# Side-chain replacements in a nanobody against a DUF6429 protein

The target was a bacterial DUF6429 domain-containing protein.

Target sequence: MQKDKINMLTLLLLYLNSWEEKGYFEPVRRAWKGHDFDTLNKLEEEGLITQSKTAKSLFLTEKGIEVAKGLESLLNNLKVE

Starting nanobody, numbered sequentially along the chain: QVQLQESGGGLVQAGGSLRLSCKASGISVSRTINTWYRQAPGKERELVALILKSGFILTVDSVKGRFTISRDNVQNTVYLEMNNLKPEDTAVYYCNAEPPKTLYEYWGQGTQVTVSS

The predicted pose of the binder on its target:
């Protein structure tokens, strides 16, 4: 479905624009909330991100990072003719 | 109590086919992210395929077109159908289930797949 593709591309964008935040026992990856609210909520429902009501950024979960890396790998292997 | 039980592994000649099953109990596979990983001797465990709760499927390039992940909600089982098997597919295959919005993930014990040339 078209919406599923948009959701997965949004996850990839979040990952590519994400940064590593240190200062705790394990680092976390964060990204800005600058995307459609329904899309972010769906990604959170899937367990790929975690949002906070008070923050302008969100966290990528370990599974979210794993999926995003898989999407990035597929994109890198595309041949554009 | 959540348990995942893999089955369907074994020895097969190159070009052959196997279907792995991951029977779940204590959790519904329809409500989880389900992932197949594999680990060859001396190598790190790697993702092979996953299926999201939504049904979105990601399959890695090395097995794309040969391996198919699927989920049967009635039998509460996740499958990995492996076709055109190659010696480099030899590994222990693990199923994984992760409910959304939790820190828990569940692993099976693994099933050996050996592909002879």
């Amino acid at each position: 479905m078209q919406k599923d593709k948009i959701n997965m591309l949004t996850l990839l964008l979040l990952y590519l624009n994400s940064w590593e935040e240190k200062g705790y026992f394990e680092p976390v990856r964060r990204a800005w909330k600058g995307h459609d609210f329904d899309t972010l909520n769906k990604l959170e429902e899937e367990g790929l991100i975690t949002q906070s009501k008070t923050a302008k950024s969100l966290f990528l979960t370990e599974k979210g990072i794993e999926v995003a890396k898989g999407l990035e790998s597929l994109l890198n292997n595309l041949k554009v003719e | 109590q959540v348990q995942l039980q893999e089955s369907g592994g074994g020895l097969v000649q190159a070009g052959g086919s196997l279907r792995l099953s991951c029977k779940a109990s204590g959790i519904s596979v329809s409500r989880t992210i389900n992932t197949w990983y594999r680990q060859a001797p001396g190598k790190e465990r790697e993702l092979v395929a996953l299926i999201l709760k939504s049904g979105f499927i990601l399959t890695v390039d090395s097995v794309k077109g040969r391996f198919t992940i699927s989920r049967d909600n009635v039998q509460n089982t996740v499958y990995l159908e492996m076709n055109n098997l190659k010696p480099e597919d030899t590994a222990v295959y693990y199923c994984n289930a992760e409910p959304p919005k939790t820190l828990y993930e569940y692993w099976g014990q693994g099933t050996q797949v050996t592909v002879s040339s």

All structures and binding changes described here were predicted by computation, and none was measured experimentally.

## CDR3 and its surroundings

The first candidate carried Glu98→Leu/Leu103→Gln in the nanobody's CDR3. Glu98 had packed against target Lys63 and formed a salt bridge with it, while Leu103 had no stable contact. The pair was predicted to strengthen binding and became the reference, the design on which further candidates were built and against which they were compared. Leu98 still packed on Lys63, and Gln103 rested on target Thr61. The nanobody's Glu105 took over the salt bridge, although it also came close to the like-charged target Glu62. The added packing may have helped, but the two replacements were not separated.

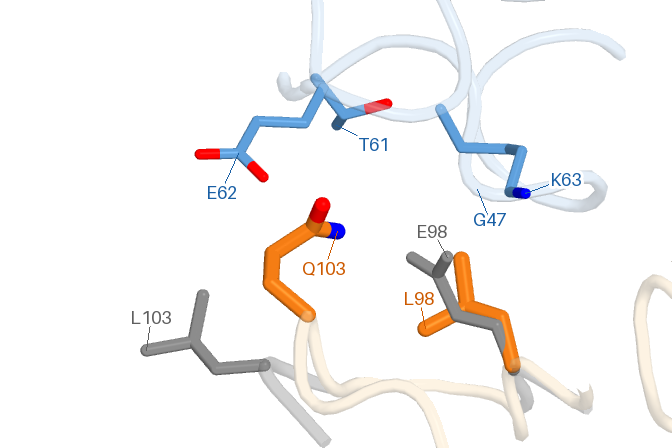
Glu98→Leu/Leu103→Gln beside target Gly47, Thr61, Glu62 and Lys63, with old side chains in gray, new ones in orange and target residues in blue. Here and below, any dashes link polar atoms that lie close in one sampled model; some don't hold up in repeat predictions, and the text doesn't count them.

Arg31→Asn/Pro99→Val/Glu105→Trp changed that glutamate, which lay between target Glu62 and Lys63, along with two residues that had no steady contact. The result was a predicted gain, and all three replacements were carried forward. Asn31 and Val99 stayed clear of the target, and Trp105 only grazed Glu62. Elsewhere, the nanobody's Pro100 now packed on target Glu46 and Gln103 hydrogen-bonded to the target Gly47 backbone, while Leu52 and Lys53 lost some contacts with target Glu45 and Glu46. Relief of charge repulsion or a resettling of CDR3 could account for the gain.

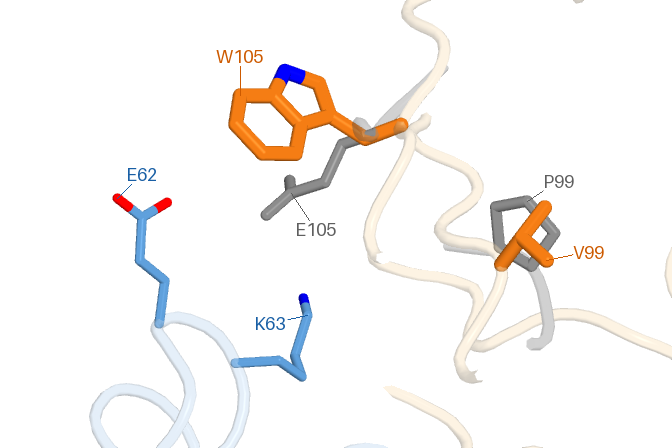
Glu105→Trp and Pro99→Val with target Glu62 and Lys63.

In Phe56→Leu/Pro100→Ile, the original CDR2 phenylalanine had packed on target Met8 and Leu71, and the proline on target Glu46. This candidate was expected to be a weaker binder and was not kept. Ile100 retained the Glu46 contact, whereas Leu56 touched target Asp4 and Met8 but not Leu71. Poorer coverage of the hydrophobic surface was a plausible cause, though a cost at position 100 could not be excluded.

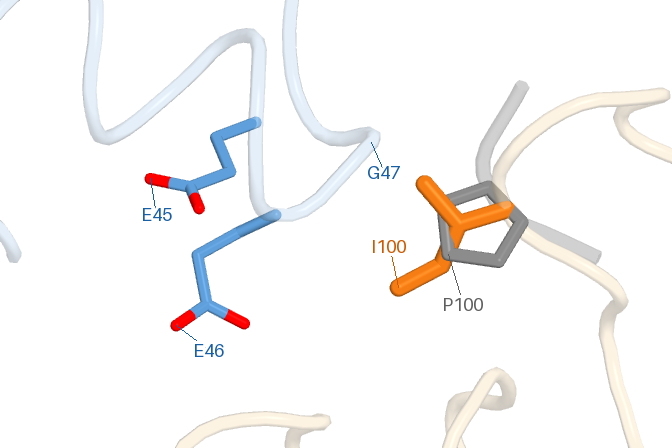
Pro100→Ile with target Glu45, Glu46 and Gly47.

Tyr104→Val altered a CDR3 residue with no lasting contact with the target. It was computed to be favorable and entered the reference. Val104 made no steady contact either, so the contacts did not explain the result.

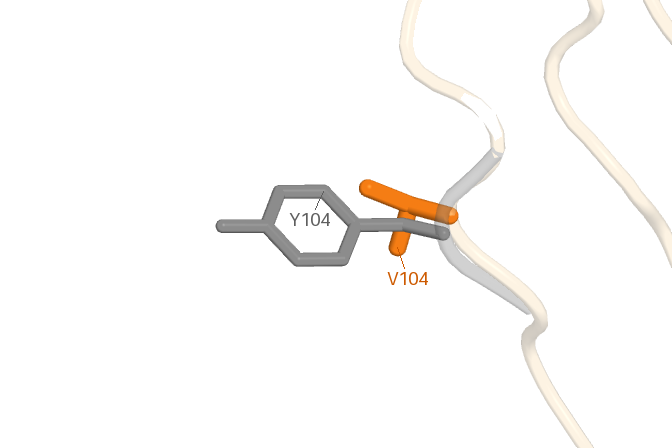
Tyr104→Val, with no target residue near enough to be drawn.

## CDR1 and the target's acidic edge

Thr35→His/Lys53→Arg involved a CDR1 threonine that hydrogen-bonded to target Lys63 and a CDR2 lysine with a backbone hydrogen bond to target Glu46. The candidate was predicted to weaken binding sharply and was dropped. No reliable bound arrangement emerged. Since arginine preserves lysine's charge, a bulky ring in place of the Thr35 hydroxyl was the likelier suspect, but neither was tested alone.

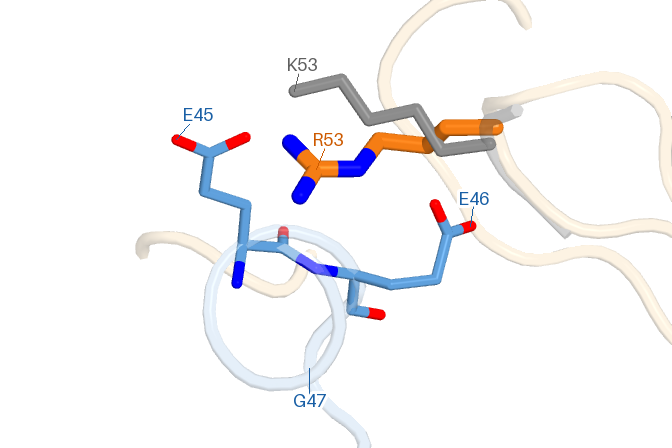
Lys53→Arg, laid onto the reference pose, with target Glu45, Glu46 and Gly47.

Pro100→His exchanged the proline that lay against target Glu46. This single replacement gave a large predicted loss and was discarded. The complex could not be modelled with confidence, which suggested that an aromatic ring fitted poorly in the space occupied by the compact proline.

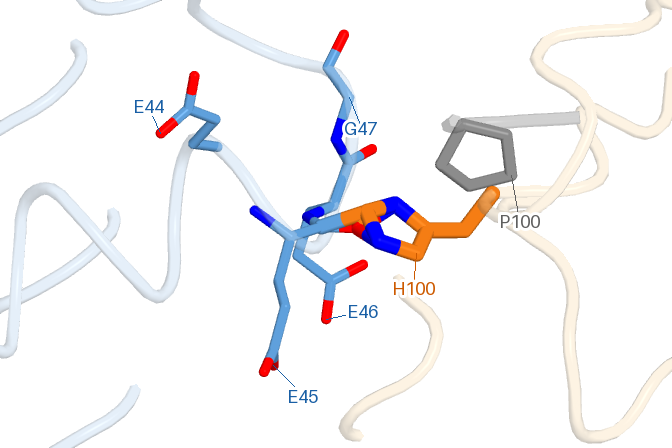
Pro100→His with target Glu44, Glu45, Glu46 and Gly47.

Ser28→Thr added a methyl group to a CDR1 residue that did not steadily touch the target. Predicted binding was essentially unchanged, and the reference kept serine. Thr28 also remained out of contact, consistent with a position outside the interface.

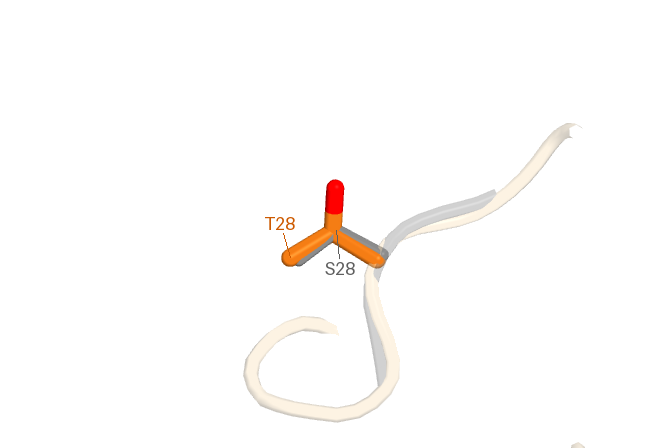
Ser28→Thr, with no target residue within drawing range.

## CDR2 and the hydrophobic surface

Ser54→Tyr/Leu58→Phe introduced two aromatic rings. Ser54 had made a backbone hydrogen bond to target Glu46, and Leu58 had packed on target Gly70 and Leu74. The pair was expected to hurt binding severely and was set aside. The nanobody could not be placed reliably. Glycine lets a partner approach a helix closely, so a ring at 58 may have been too large, and tyrosine at 54 may also have crowded the target.

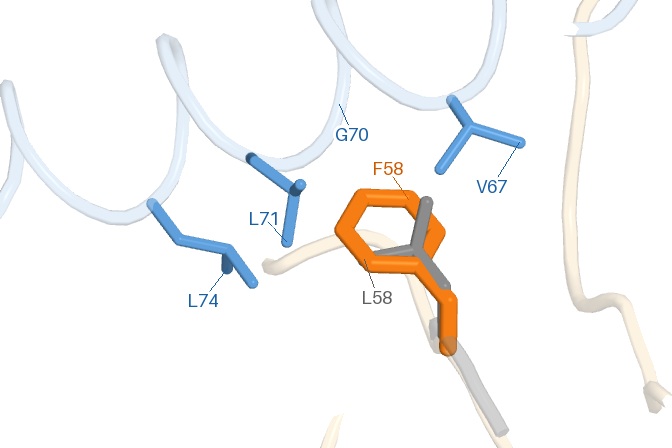
Leu58→Phe, superimposed on the reference pose, with target Val67, Gly70, Leu71 and Leu74.

Leu50→Val/Ser54→Ile/Leu58→Val changed the same two positions together with Leu50, which had packed on target Val67. The combination was computed to be strongly unfavorable and was not adopted. With no dependable model of the complex, the cause was uncertain. The shorter valines may have fallen short of the target helix, and all three new residues branch near the backbone, which could have distorted CDR2.

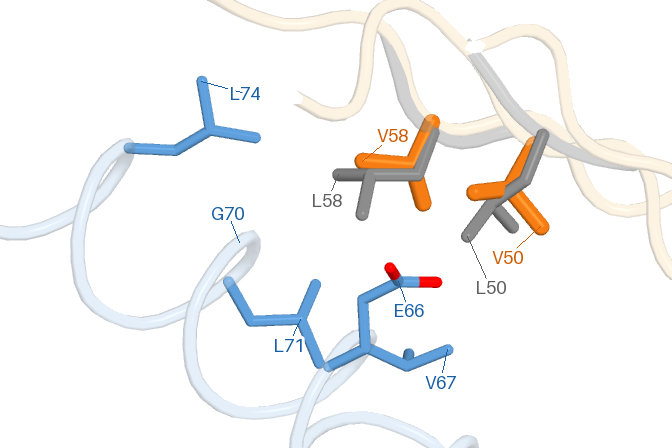
Leu58→Val and Leu50→Val, laid onto the reference pose, with target Glu66, Val67, Gly70, Leu71 and Leu74.

For Leu50→Tyr/Leu52→Asn, the contacts involved were those of Leu50 with target Val67 and of Leu52 with target Met8, Glu46 and Leu48. A much weaker binder was expected, and the reference stood. No trustworthy pose was obtained. Asparagine would put a polar amide against largely nonpolar side chains, and tyrosine may have overfilled the space at Val67.

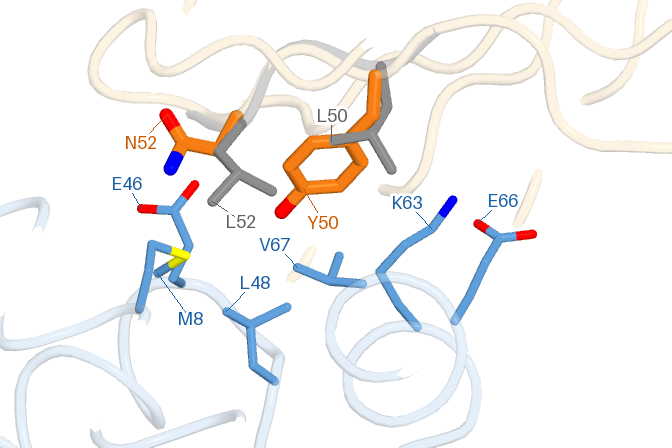
Leu52→Asn and Leu50→Tyr, placed on the reference pose, with target Met8, Glu46, Leu48, Lys63, Glu66 and Val67.

## Contacts around target Glu62 and Glu46

Trp105→Asp replaced a tryptophan that, in the current reference, packed on target Glu62 and Lys63. The change was computed to be about neutral and was not carried forward. Asp105 had no stable contact, while the nanobody's Ser54 gained a side-chain hydrogen bond to target Glu46. The tryptophan's packing therefore appeared dispensable, and an acid was tolerated here when it did not engage the target.

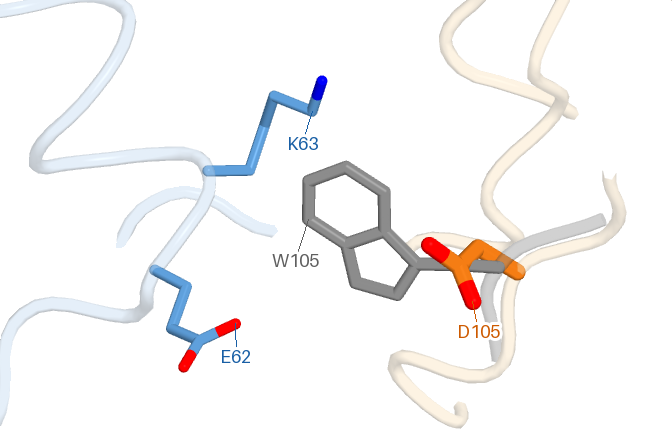
Trp105→Asp with target Glu62 and Lys63.

Lys53→Tyr concerned the lysine with a backbone hydrogen bond to target Glu46. It was predicted to weaken binding, so lysine was retained. Tyr53 packed on Glu46 but lost the backbone bond, and the Ser54 side-chain bond appeared again. Packing apparently did not make up for the lost backbone interaction.

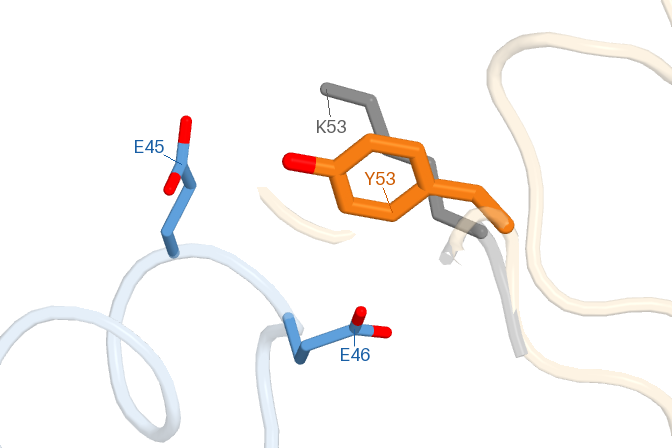
Lys53→Tyr with target Glu45 and Glu46.

Leu52→Phe/Phe56→Gly enlarged the residue lying on target Met8, Glu46 and Leu48 and removed a neighboring side chain that also touched Met8. The outcome was a large predicted loss, and the pair was rejected. The binding mode was left unresolved. Glycine probably uncovered the hydrophobic surface, and a ring at 52 may not have fitted the leucine's site.

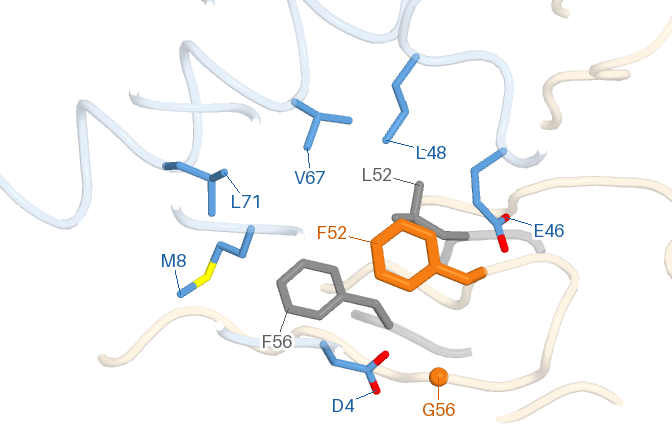
Leu52→Phe/Phe56→Gly with target Asp4, Met8, Glu46, Leu48, Val67 and Leu71.

Pro100→Thr returned to the proline resting on target Glu46. It was expected neither to help nor to hurt appreciably, and proline stayed. Thr100 packed on target Glu46 and Gly47, the nanobody's Lys53 hydrogen-bonded to the target Glu45 backbone, and Ser54 again bonded to Glu46 through its side chain. Set beside the histidine result, this suggested that compactness mattered more than proline itself.

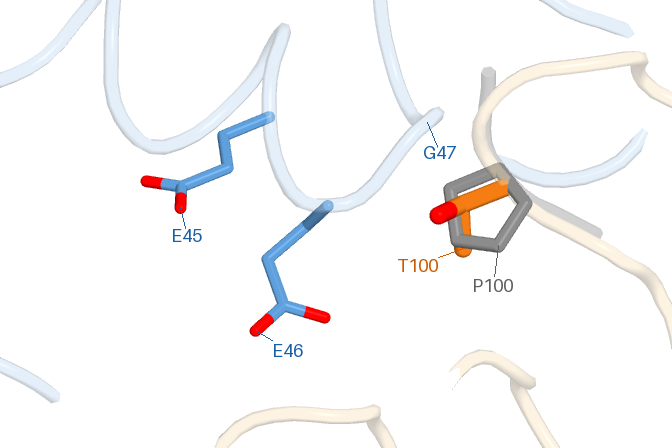
Pro100→Thr with target Glu45, Glu46 and Gly47.

## The CDR2 and CDR3 faces

Leu50→Ile/Pro100→Tyr paired a leucine on target Val67 with the proline on target Glu46. Binding was predicted to weaken greatly, and neither replacement was kept. No credible complex was modelled. A ring at 100 echoed the histidine case and may have been sufficient, leaving the effect of Ile50 unknown.

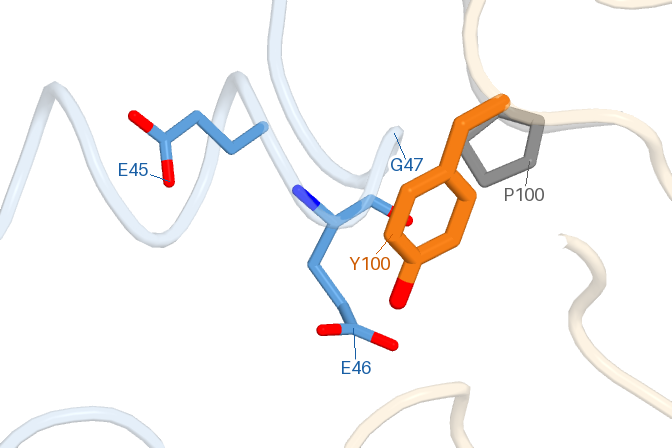
Pro100→Tyr, overlaid on the reference pose, with target Glu45, Glu46 and Gly47.

Leu52→Ile/Phe56→Val/Leu58→Asn altered CDR2 residues that together covered target Met8, Glu46, Leu48, Gly70 and Leu74. This set was computed to be highly unfavorable and went no further. Its position on the target was indeterminate. A reshaped residue at 52, a smaller one at 56 and a polar one at 58 plausibly eroded the hydrophobic fit.

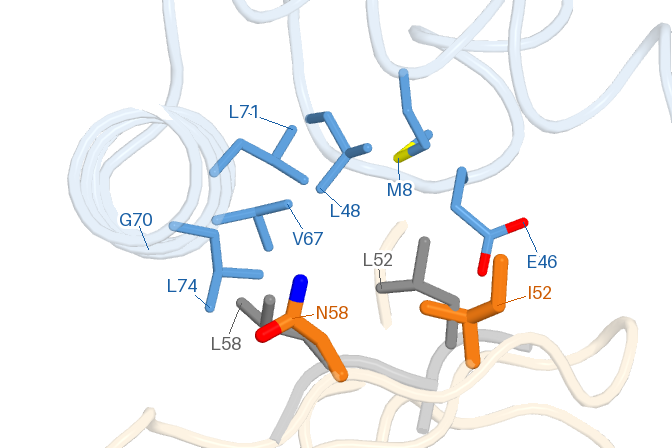
Leu52→Ile and Leu58→Asn, laid onto the reference pose, with target Met8, Glu46, Leu48, Val67, Gly70, Leu71 and Leu74.

Ser54→Tyr/Leu98→Asp changed the serine backbone-bonded to target Glu46 and the leucine packed on target Lys63. The candidate was expected to be a far weaker binder and was abandoned. It yielded no convincing pose, even though aspartate could in principle pair with Lys63. Tyr54 had also figured in an earlier large predicted loss, which implicated it without isolating it.

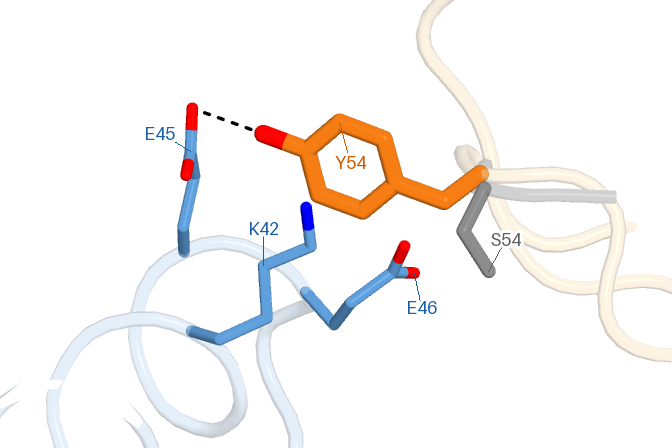
Ser54→Tyr with target Lys42, Glu45 and Glu46.

In Phe56→Met/Leu58→Val/Leu98→Lys, the original residues had packed on target Met8, on Gly70 and Leu74, and on Lys63, respectively. A steep loss was predicted, and the reference was unchanged. The bound geometry could not be established. Lys98 would bring a positive charge up to Lys63, and the other two replacements may have thinned the hydrophobic contact.

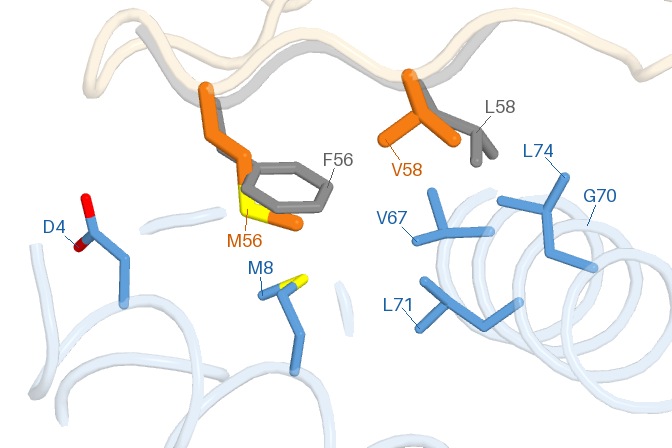
Phe56→Met and Leu58→Val, superimposed on the reference pose, with target Asp4, Met8, Val67, Gly70, Leu71 and Leu74.

Ile33→Val/Lys53→Ile shortened a CDR1 residue packed on target Lys63 and replaced the lysine backbone-bonded to target Glu46. The pair was predicted to strengthen binding and became the reference. Val33 kept its contact with Lys63. Unlike tyrosine, Ile53 packed on Glu46 while preserving the backbone bond. The nanobody's Ser54 added its side-chain bond, and Pro100 reached target Gly47. A closer fit around Glu46 was the likely reason, although Val33 may have contributed.

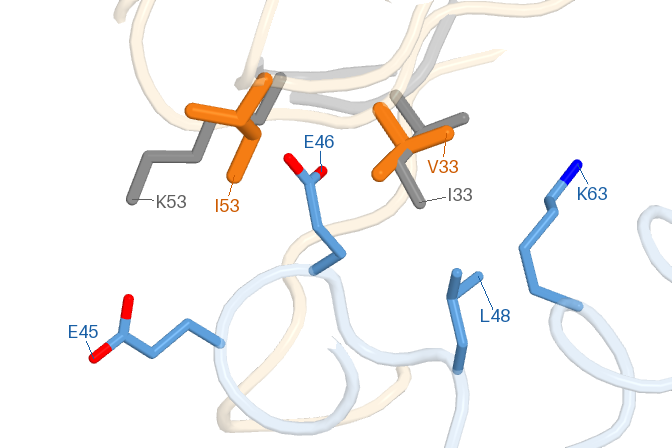
Ile33→Val/Lys53→Ile with target Glu45, Glu46, Leu48 and Lys63.

## The interface as a whole

That candidate was the best design overall. Its interface was modelled with confidence, and it was expected to be a much stronger binder than the starting nanobody. It carried Arg31→Asn/Ile33→Val/Lys53→Ile/Glu98→Leu/Pro99→Val/Leu103→Gln/Tyr104→Val/Glu105→Trp.

Final sequence: QVQLQESGGGLVQAGGSLRLSCKASGISVSNTVNTWYRQAPGKERELVALILISGFILTVDSVKGRFTISRDNVQNTVYLEMNNLKPEDTAVYYCNALVPKTQVWYWGQGTQVTVSS

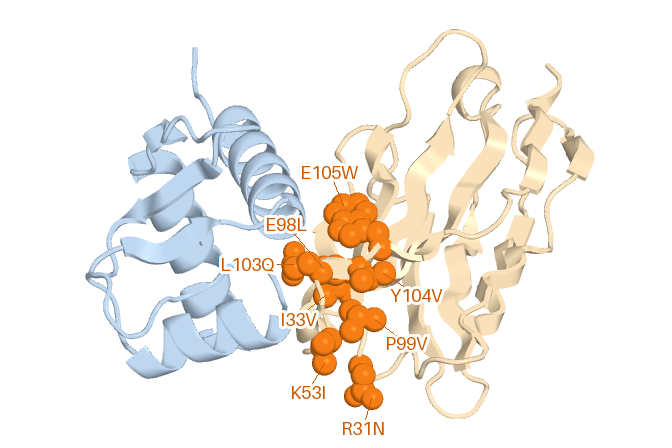
The final complex, with the target in pale blue, the nanobody in pale orange and side chains that differ from the start as orange spheres.

The predictions favored keeping the nanobody's Leu50, Leu52, Phe56 and Leu58 on the hydrophobic surface formed by target Met8, Leu48, Val67, Gly70 and Leu71. Every candidate that changed this group gave a predicted loss, although each carried several replacements.

Around target Lys63 and Glu66, the favored design combined hydrogen bonds from Thr35 and Tyr37 with nonpolar packing by Val33, Leu47 and Leu98, and needed no salt bridge. Gln103 met target Gly47 and Thr61, and Asp61 hydrogen-bonded to target Asn77. Of the framework contacts at 37, 47 and 61, none was varied. Position 105 accepted either tryptophan or aspartate.

At target Glu45 to Gly47, the predictions favored shape and backbone hydrogen bonding over charge pairing, with isoleucine at 53, a small serine at 54 and a compact proline or threonine at 100. They argued against aromatic rings at 53 and 100 and, less directly, against bulk at 35 and 54, charge at 98 in the later designs, and shrinking or adding polarity to the hydrophobic CDR2 residues.